A patch of beta strands, edged by loops, forms the surface that this nanobody covers on fibroblast growth factor receptor 1-A-like from Centruroides. Aliphatic and aromatic side chains lie on the strands, with charged and polar groups around them. Every structure and every effect on binding described here comes from prediction, not from laboratory measurement.

The target, possibly a single domain of the receptor: MQLKYLIRWTTLTTLFVLVASSNDVPKVEPFNFQRRVPIGEKTIATCLVVSSNGPLTFKWLKDGETMTENTNIRIKQEKDYSFMVIEHAVTDDQGNYTCVVTNNFGSDSYTAQLLVEGLV

The starting nanobody: QVQLQESGGGLVQPGGSLRLSCIASGRTSNILSMGWFRQVPGKERTFVSGIFLPIDDTYYVNSVKGRFTISRDRAKNTVYLQMNSLKPEDTAVYYCAAGHGYNSWRYWGQGTQVTVSS

Predicted starting complex, target first:
């Protein structure tokens, strides 16, 4: 006795409408430098996006200018965050640091001020 | 939401050692720093040691350098504080802390008592 079951997949093709929302644009978590960074000390700024829609591109600015790496400044990008390391802070490192994050839907940014303390 | 649970506190003689552990649970994927603070009754909570997890960058308050070592186990979401050459002035409640960036502290454990006395 063979039971032939016609499994009727009632495919409820749910028409899902992709609705662009505020969650489509990345949102940068606020970040700050430690309150007073002594000359010669290391400091790190971290640009984190908690949730994202697709791949992220990170860009760092100092006082509106695109940053470049050197022996004292390193920039790393991971999937959901980027961080910038200043190995030995000097007075010229003072300024406003902006992280700009972009996906296919738009951009967000956050700016933190670095203050470098001249004495100990 | 992130929860931190400390363990490993206790009573020890001067010159002894203890190892504190802190297990992080919950939404830990965006935790980029973990560390330790301590508090003596009647005083402010003070920084002891931290680790920036993406590059395992460790740092310490001067009074514990050479005696305390922070480390982590990536698989267990756990941070350790190995405390050697303990002194009576290390007596405090030790708190695990965690945050979303370098030297940034948003989440706190309940604390574990460390007592160093003869």
């Amino acid at each position: 006795m063979q039971l032939k079951y016609l499994i009727r997949w009632t495919t409820l093709t749910t028409l899902f409408v992709l609705v662009a929302s505020s969650n489509d644009v990345p949102k940068v978590e606020p970040f700050n430098f430690q309150r007073r960074v002594p000359i010669g000390e290391k400091t790190i700024a971290t640009c984190l996006v908690v949730s994202s829609n697709g791949p992220l591109t990170f860009k760092w600015l100092k006082d509106g200018e695109t940053m470049t790496e050197n022996t004292n400044i390193r920039i790393k990008q991971e999937k959901d965050y980027s961080f910038m390391v200043i190995e030995h802070a000097v007075t010229d490192d003072q300024g406003n640091y902006t992280c700009v994050v972009t996906n296919n839907f738009g951009s967000d940014s956050y700016t933190a001020q670095l203050l470098v303390e001249g004495l100990v | 939401q992130v929860q931190l649970q400390e363990s490993g506190g206790g009573l020890v003689q001067p010159g002894g050692s203890l190892r504190l552990s802190c297990i992080a649970s919950g939404r830990t994927s965006n935790i980029l720093s973990m560390g330790w603070f301590r508090q003596v009754p009647g005083k402010e909570r003070t920084f002891v040691s931290g680790i920036f997890l993406p590059i395992d960058d460790t740092y310490y308050v001067n009074s514990v350098k050479g005696r305390f070592t922070i480390s982590r186990d990536r698989a267990k979401n756990t941070v350790y504080l190995q405390m050697n050459s303990l002194k009576p002035e290390d007596t405090a409640v030790y708190y695990c802390a965690a945050g979303h960036g370098y030297n940034s502290w948003r989440y706190w454990g309940q604390g574990t008592q460390v007592t160093v006395s003869s």

Residues are numbered sequentially along each chain, without an antibody numbering scheme. In the binder's CDR1, N30 rests on target L48, and L32 on target T46 and Y81. In CDR2, F52, P54 and I55 gather around target F83, while D57 forms a salt bridge with target K42. In CDR3, H100 meets target L48 and Y102 meets target I44. Every replacement is made in the binder, on the running best, which at first is this starting design.

Carrying L32V and D57E, the binder is predicted to bind far less readily. Valine shortens the side chain that reached target T46 and Y81, and glutamate lengthens the one paired with target K42. The design cannot be placed reliably on the target, so there are no new contacts to explain the loss. Neither replacement is kept.

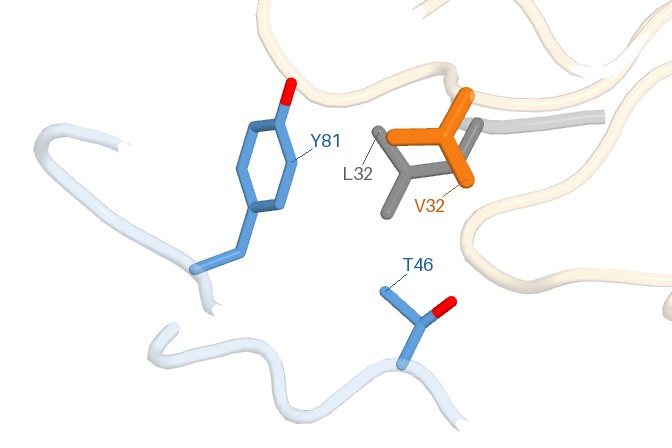
L32V beside target T46 and Y81, with the old side chain gray, the new one orange and target residues blue. Only one of the repeated predictions is pictured each time, with dashes for its possible hydrogen bonds; the discussion ignores those that don't recur across predictions.

For the N30F and N103V variant, the modelled interface binds better. F30 retains target L48 and reaches V50, while V103 settles against target Q34, which the asparagine only brushed. Binder Y102 also gains packing on Q34. Added nonpolar contact plausibly helps, though neither replacement can be credited alone. This design becomes the running best.

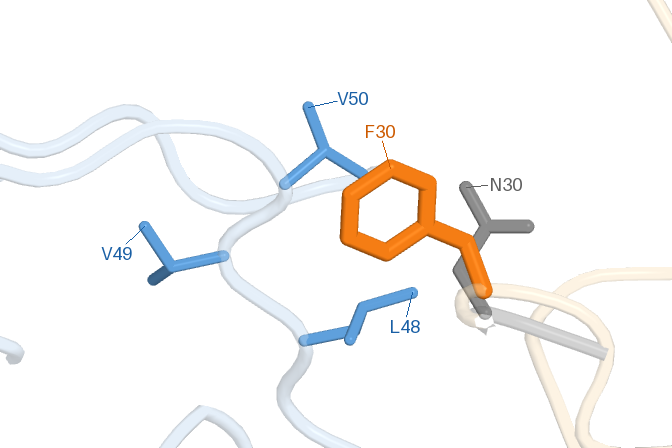
N30F with target L48, V49 and V50.

Swap in D57Y and H100Y, and the nanobody ends up a stronger binder in the prediction. Y57 gives up the salt bridge but still lies against target K42, whose long hydrocarbon stem can suit an aromatic ring. Y100 extends the histidine's contact with target L48 to include E29 and V50. Broader packing seems to outweigh the lost charge pair, and both tyrosines are carried forward.

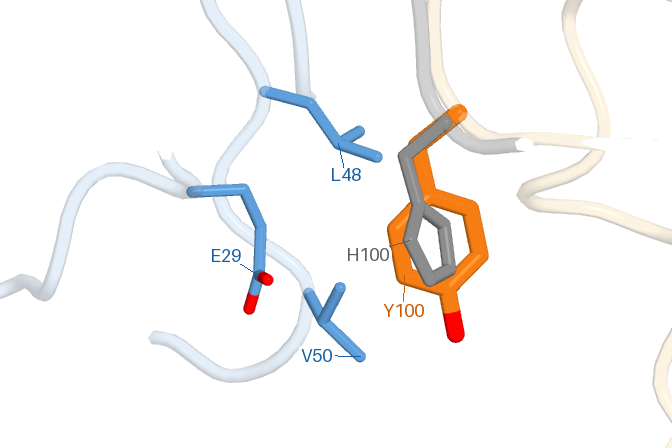
H100Y with target E29, L48 and V50.

Relative to the running best, G101F with Y102I weakens the computed association. Where glycine grazed target T46, F101 packs against E29, P30, F31 and T46. I102 keeps target I44 but loses the tyrosine's hydrogen bond and packing with Q34. That loss, or the loss of glycine's backbone freedom, may cost more than the new ring provides. The pair is dropped.

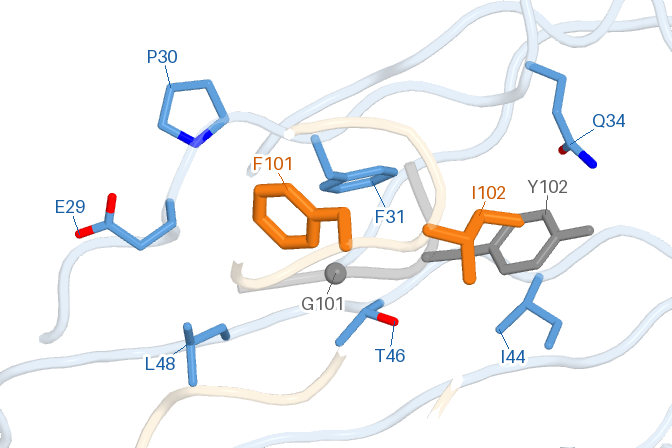
G101F and Y102I among target E29, P30, F31, Q34, I44 and T46.

With F52V and V103Y, the binder is expected to engage the target far less readily. F52 spanned target I44 and F83, whereas valine reaches only F83. Y103 holds target Q34 but lets go of F33, and binder F30 loses a contact with target D80. Poorer packing on the strands, the loop or both is a likely cause. The running best stands.

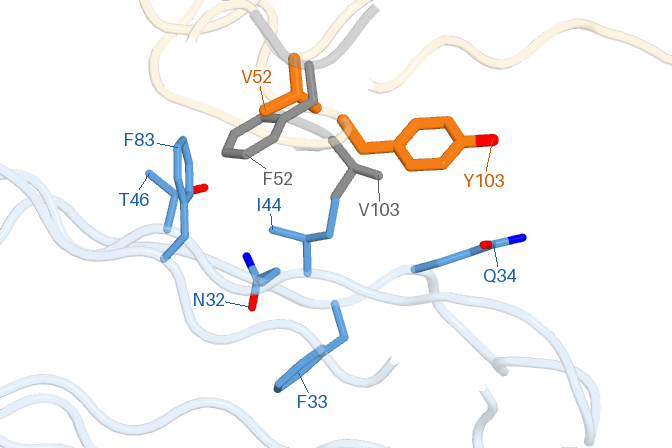
F52V and V103Y near target F33, Q34, I44 and F83.

For the S29R and Y102Q variant, predicted binding improves. The serine had no lasting partner, while R29 forms a salt bridge with target D80. Q102 preserves the hydrogen bond and packing with target Q34, and trades packing on I44 for a hydrogen bond to that residue's backbone. An amide, being both donor and acceptor, seems suited to this bridging role. Binder Y57 also gains target I44. Both replacements join the running best, their separate shares unknown.

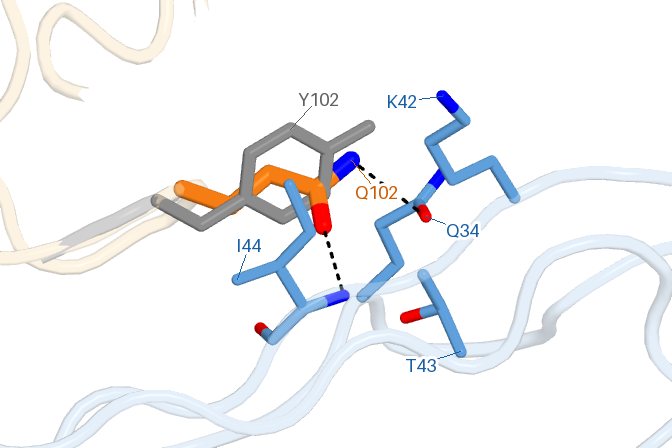
Y102Q with target Q34, K42, T43 and I44.

Introduce Y57P and Y100I, and the result is modelled as a much weaker binder. Proline loses target K42 and only skims I44; isoleucine holds target L48 but neither E29 nor V50. Binder Q102 and V103 also lose packing on the target loop bearing F33 and Q34, which suggests that the disturbance spreads beyond the replaced residues. Both tyrosines stay.

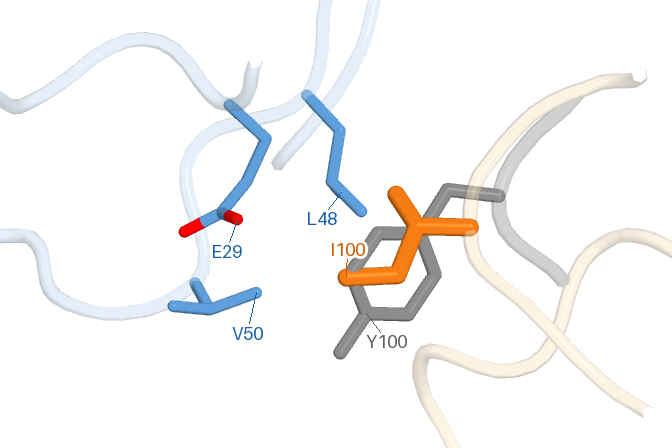
Y100I beside target E29, L48 and V50.

Compared with the running best, I55L and R106H leave the predicted association about the same. Leucine sits on target F83 as isoleucine did, while H106 abandons the arginine's salt bridge with target E29. That bridge may be worth little, as is common for charge pairs exposed to water, although the two replacements could offset each other. The design is not adopted.

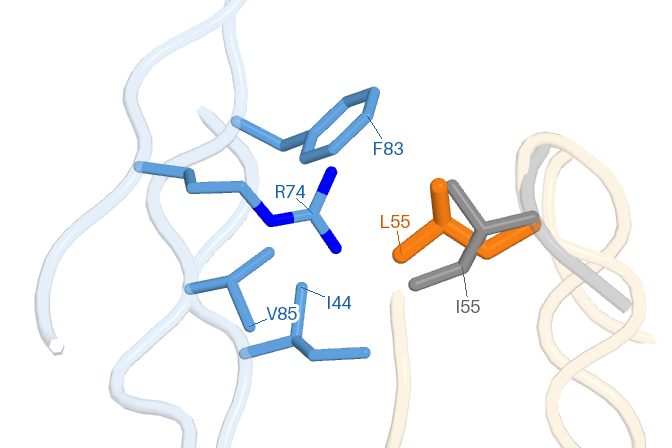
I55L with target I44, R74, F83 and V85.

Given P54V and Y57L, the binder is computed to bind far less readily. V54 still meets target Y81 and F83, L57 still meets target K42 and I44, and binder Q102 even adds a hydrogen bond to target T43. The contacts do not explain this result. Proline's restraint on the loop or tyrosine's flat face may matter, and both are retained.

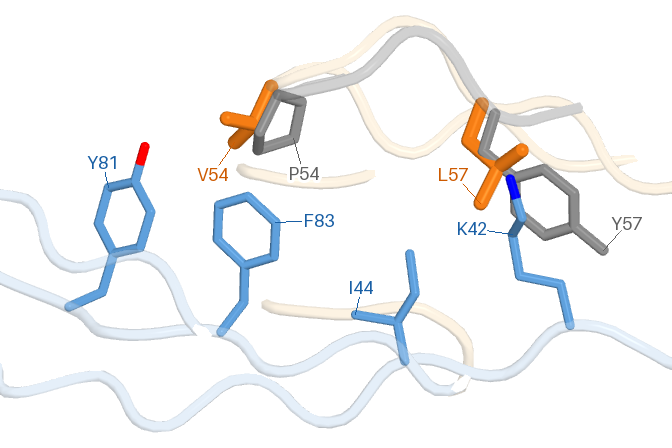
P54V and Y57L with target K42, I44, Y81 and F83.

For the R29E and F52T variant, the interface is predicted to bind far worse. No dependable bound arrangement emerges, so only the old contacts offer clues. Glutamate would put a negative charge where arginine paired with target D80, and a small, polar threonine could hardly cover target I44 and F83 as the ring did. Both replacements are discarded.

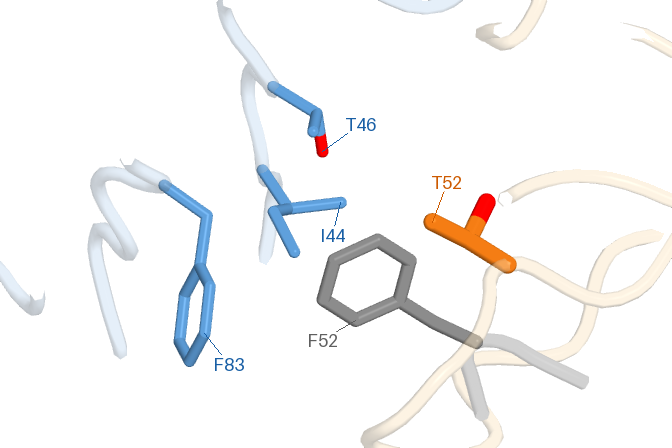
F52T with target I44, T46 and F83.

Swap in Y100T and S104E, and the nanobody is expected to bind much like the running best. T100 keeps target L48 but loses E29 and V50. E104, replacing a serine that scarcely reached target P30, lies against target F31 and hydrogen bonds to the backbone of N32. Binder K65 also pairs with target E41. These gains may balance the missing ring, but the running best is unchanged.

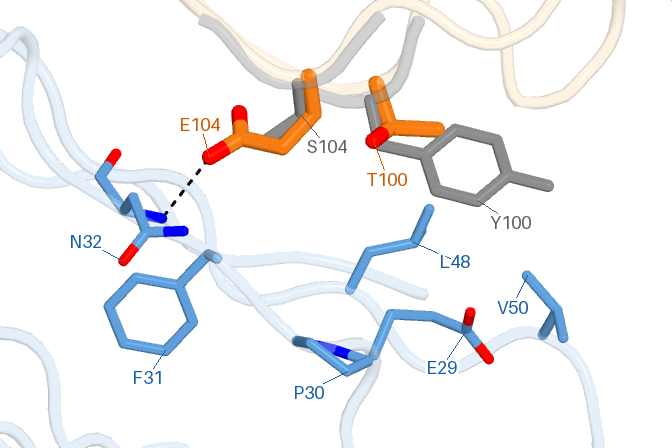
Y100T and S104E among target E29, P30, F31, N32, L48 and V50.

Relative to the running best, F30V with Y57N greatly weakens the modelled association. F30 covered target L48, V50 and D80, whereas valine makes only glancing contact with L48 and V50. N57 keeps target I44 and hydrogen bonds to K42 instead of lying along it, and binder Q102 loses packing on target Q34. The new bond apparently cannot repay the lost surface, and the design is set aside.

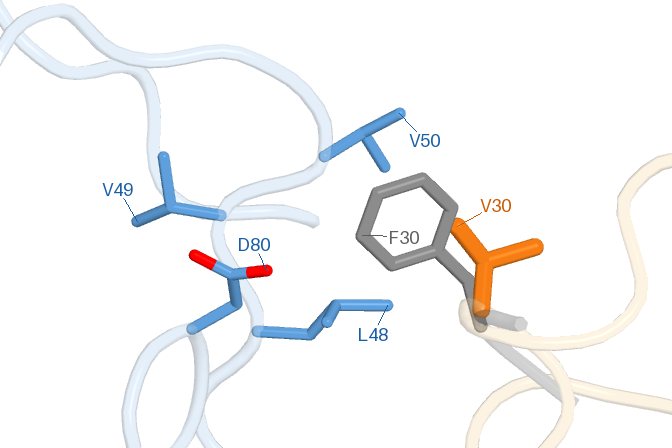
F30V with target L48, V49, V50 and D80.

Bearing Y100M and Q102N, the binder is predicted to bind far less readily. Methionine still reaches target E29 and L48 but misses V50. Asparagine, a methylene shorter than glutamine, keeps the hydrogen bond to the backbone of target I44 and packs against that residue, but loses both its bond and its packing with Q34. The amide may now be too short to bridge strand and loop, though the missing ring could share the blame. Y100 and Q102 remain.

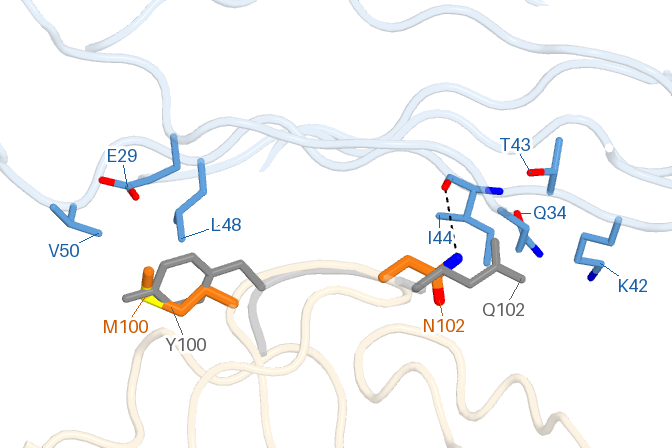
Y100M and Q102N among target E29, Q34, I44, L48 and V50.

For the Y57D and R106N variant, the computed interface binds worse. D57 restores the original salt bridge with target K42 but gives up the tyrosine's contact with I44, and N106 finds no steady partner where arginine paired with target E29. Binder Q102 shifts its packing from target Q34 to I44, and binder L32 regains target T46. Since the bridge to E29 was lost earlier without evident cost, removal of the tyrosine is the likelier cause. Neither replacement is taken up.

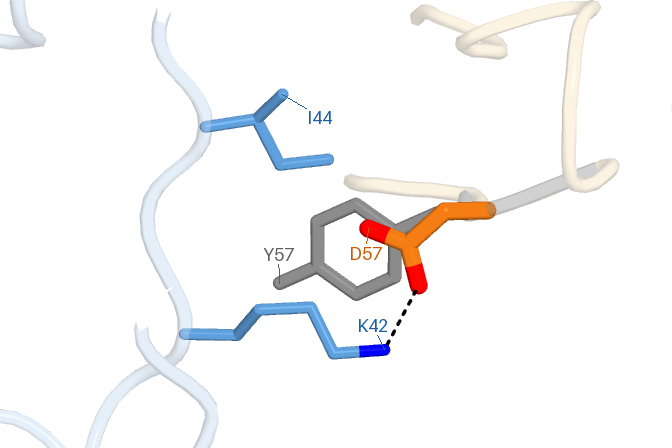
Y57D beside target K42 and I44.

Swap in F30V and S104Q, and the nanobody is predicted to bind about as well as the running best. V30 once more only grazes target L48 and V50, while Q104, like the earlier glutamate, exchanges the serine's faint touch on target P30 for packing on F31 and a hydrogen bond to the backbone of N32. Position 104 may compensate for the smaller side chain, or Y57N may have caused much of the loss in the other F30V design. Neither replacement is carried forward.

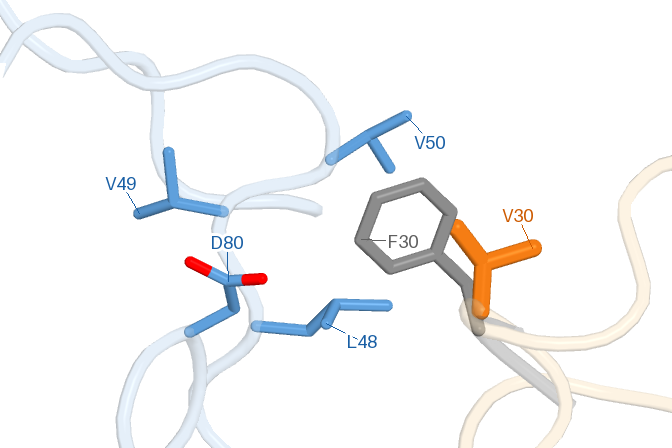
F30V near target L48, V49, V50 and D80.

Relative to the running best, F52I with G101H sharply weakens the modelled association. Isoleucine keeps target I44 but loses F83, the reverse of valine at this position. H101 replaces glycine's slight contact with target T46 by packing on P30 and F31 and a hydrogen bond to the backbone of P30. Binder L32 and Y57 also gain contacts, but V103 comes away from target F33 and Q34. Incomplete cover of the strands, a displaced CDR3 or both may be responsible, and the pair is rejected.

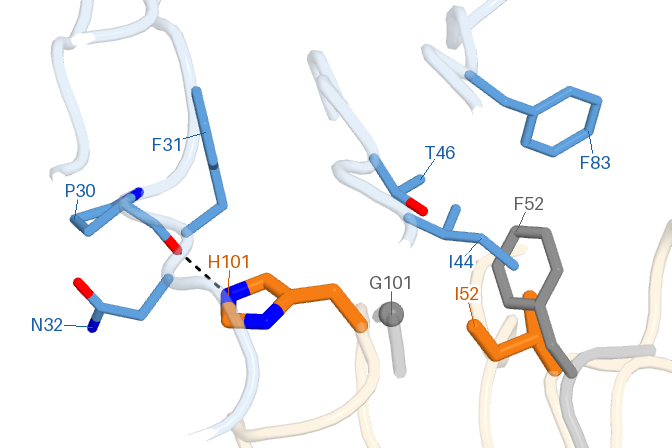
F52I and G101H among target P30, F31, I44, T46 and F83.

The best design overall carries S29R, N30F, D57Y, H100Y, Y102Q and N103V. It is predicted to bind far better than the starting nanobody, and its interface is modelled with confidence.

Its sequence: QVQLQESGGGLVQPGGSLRLSCIASGRTRFILSMGWFRQVPGKERTFVSGIFLPIDYTYYVNSVKGRFTISRDRAKNTVYLQMNSLKPEDTAVYYCAAGYGQVSWRYWGQGTQVTVSS

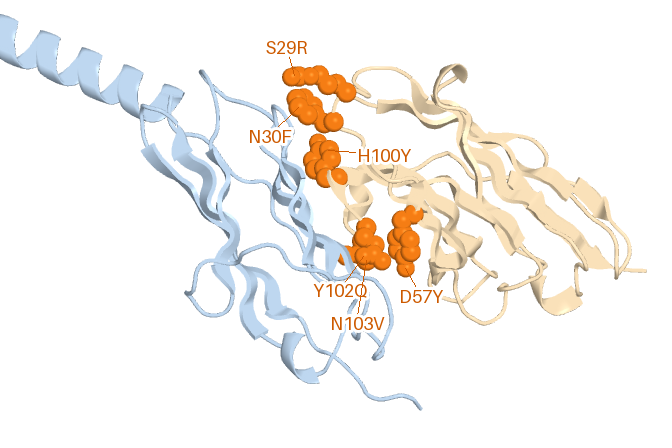
The whole final complex, with the target pale blue, the binder pale orange and the side chains that differ from the start as orange spheres.

The predictions favor a binder that covers the target's strands broadly and ties into the neighboring loops with polar groups of sufficient reach. Because replacements came in pairs, each preference is an inference. The core appears to be CDR2, with an aromatic F52 spanning target I44 and F83, P54 against Y81 and F83, isoleucine or leucine at 55 on F83, and Y57 along K42 and I44. Binder L32 adds packing on target Y81. Rings at binder positions 30 and 100 suit target L48 and V50, although a smaller residue at either is tolerated in a design where position 104 reaches target F31 and N32. Around the rim, the predictions favor binder R29 opposite target D80, Q102 linking target Q34 to the backbone of I44, and a compact V103 against target N32, F33 and Q34.

They disfavor smaller, nonaromatic side chains at binder positions 52 and 57, rings in place of G101, and residues at 102 that lose target Q34. An added hydrogen bond or salt bridge is no assurance of better predicted binding when established packing is given up for it.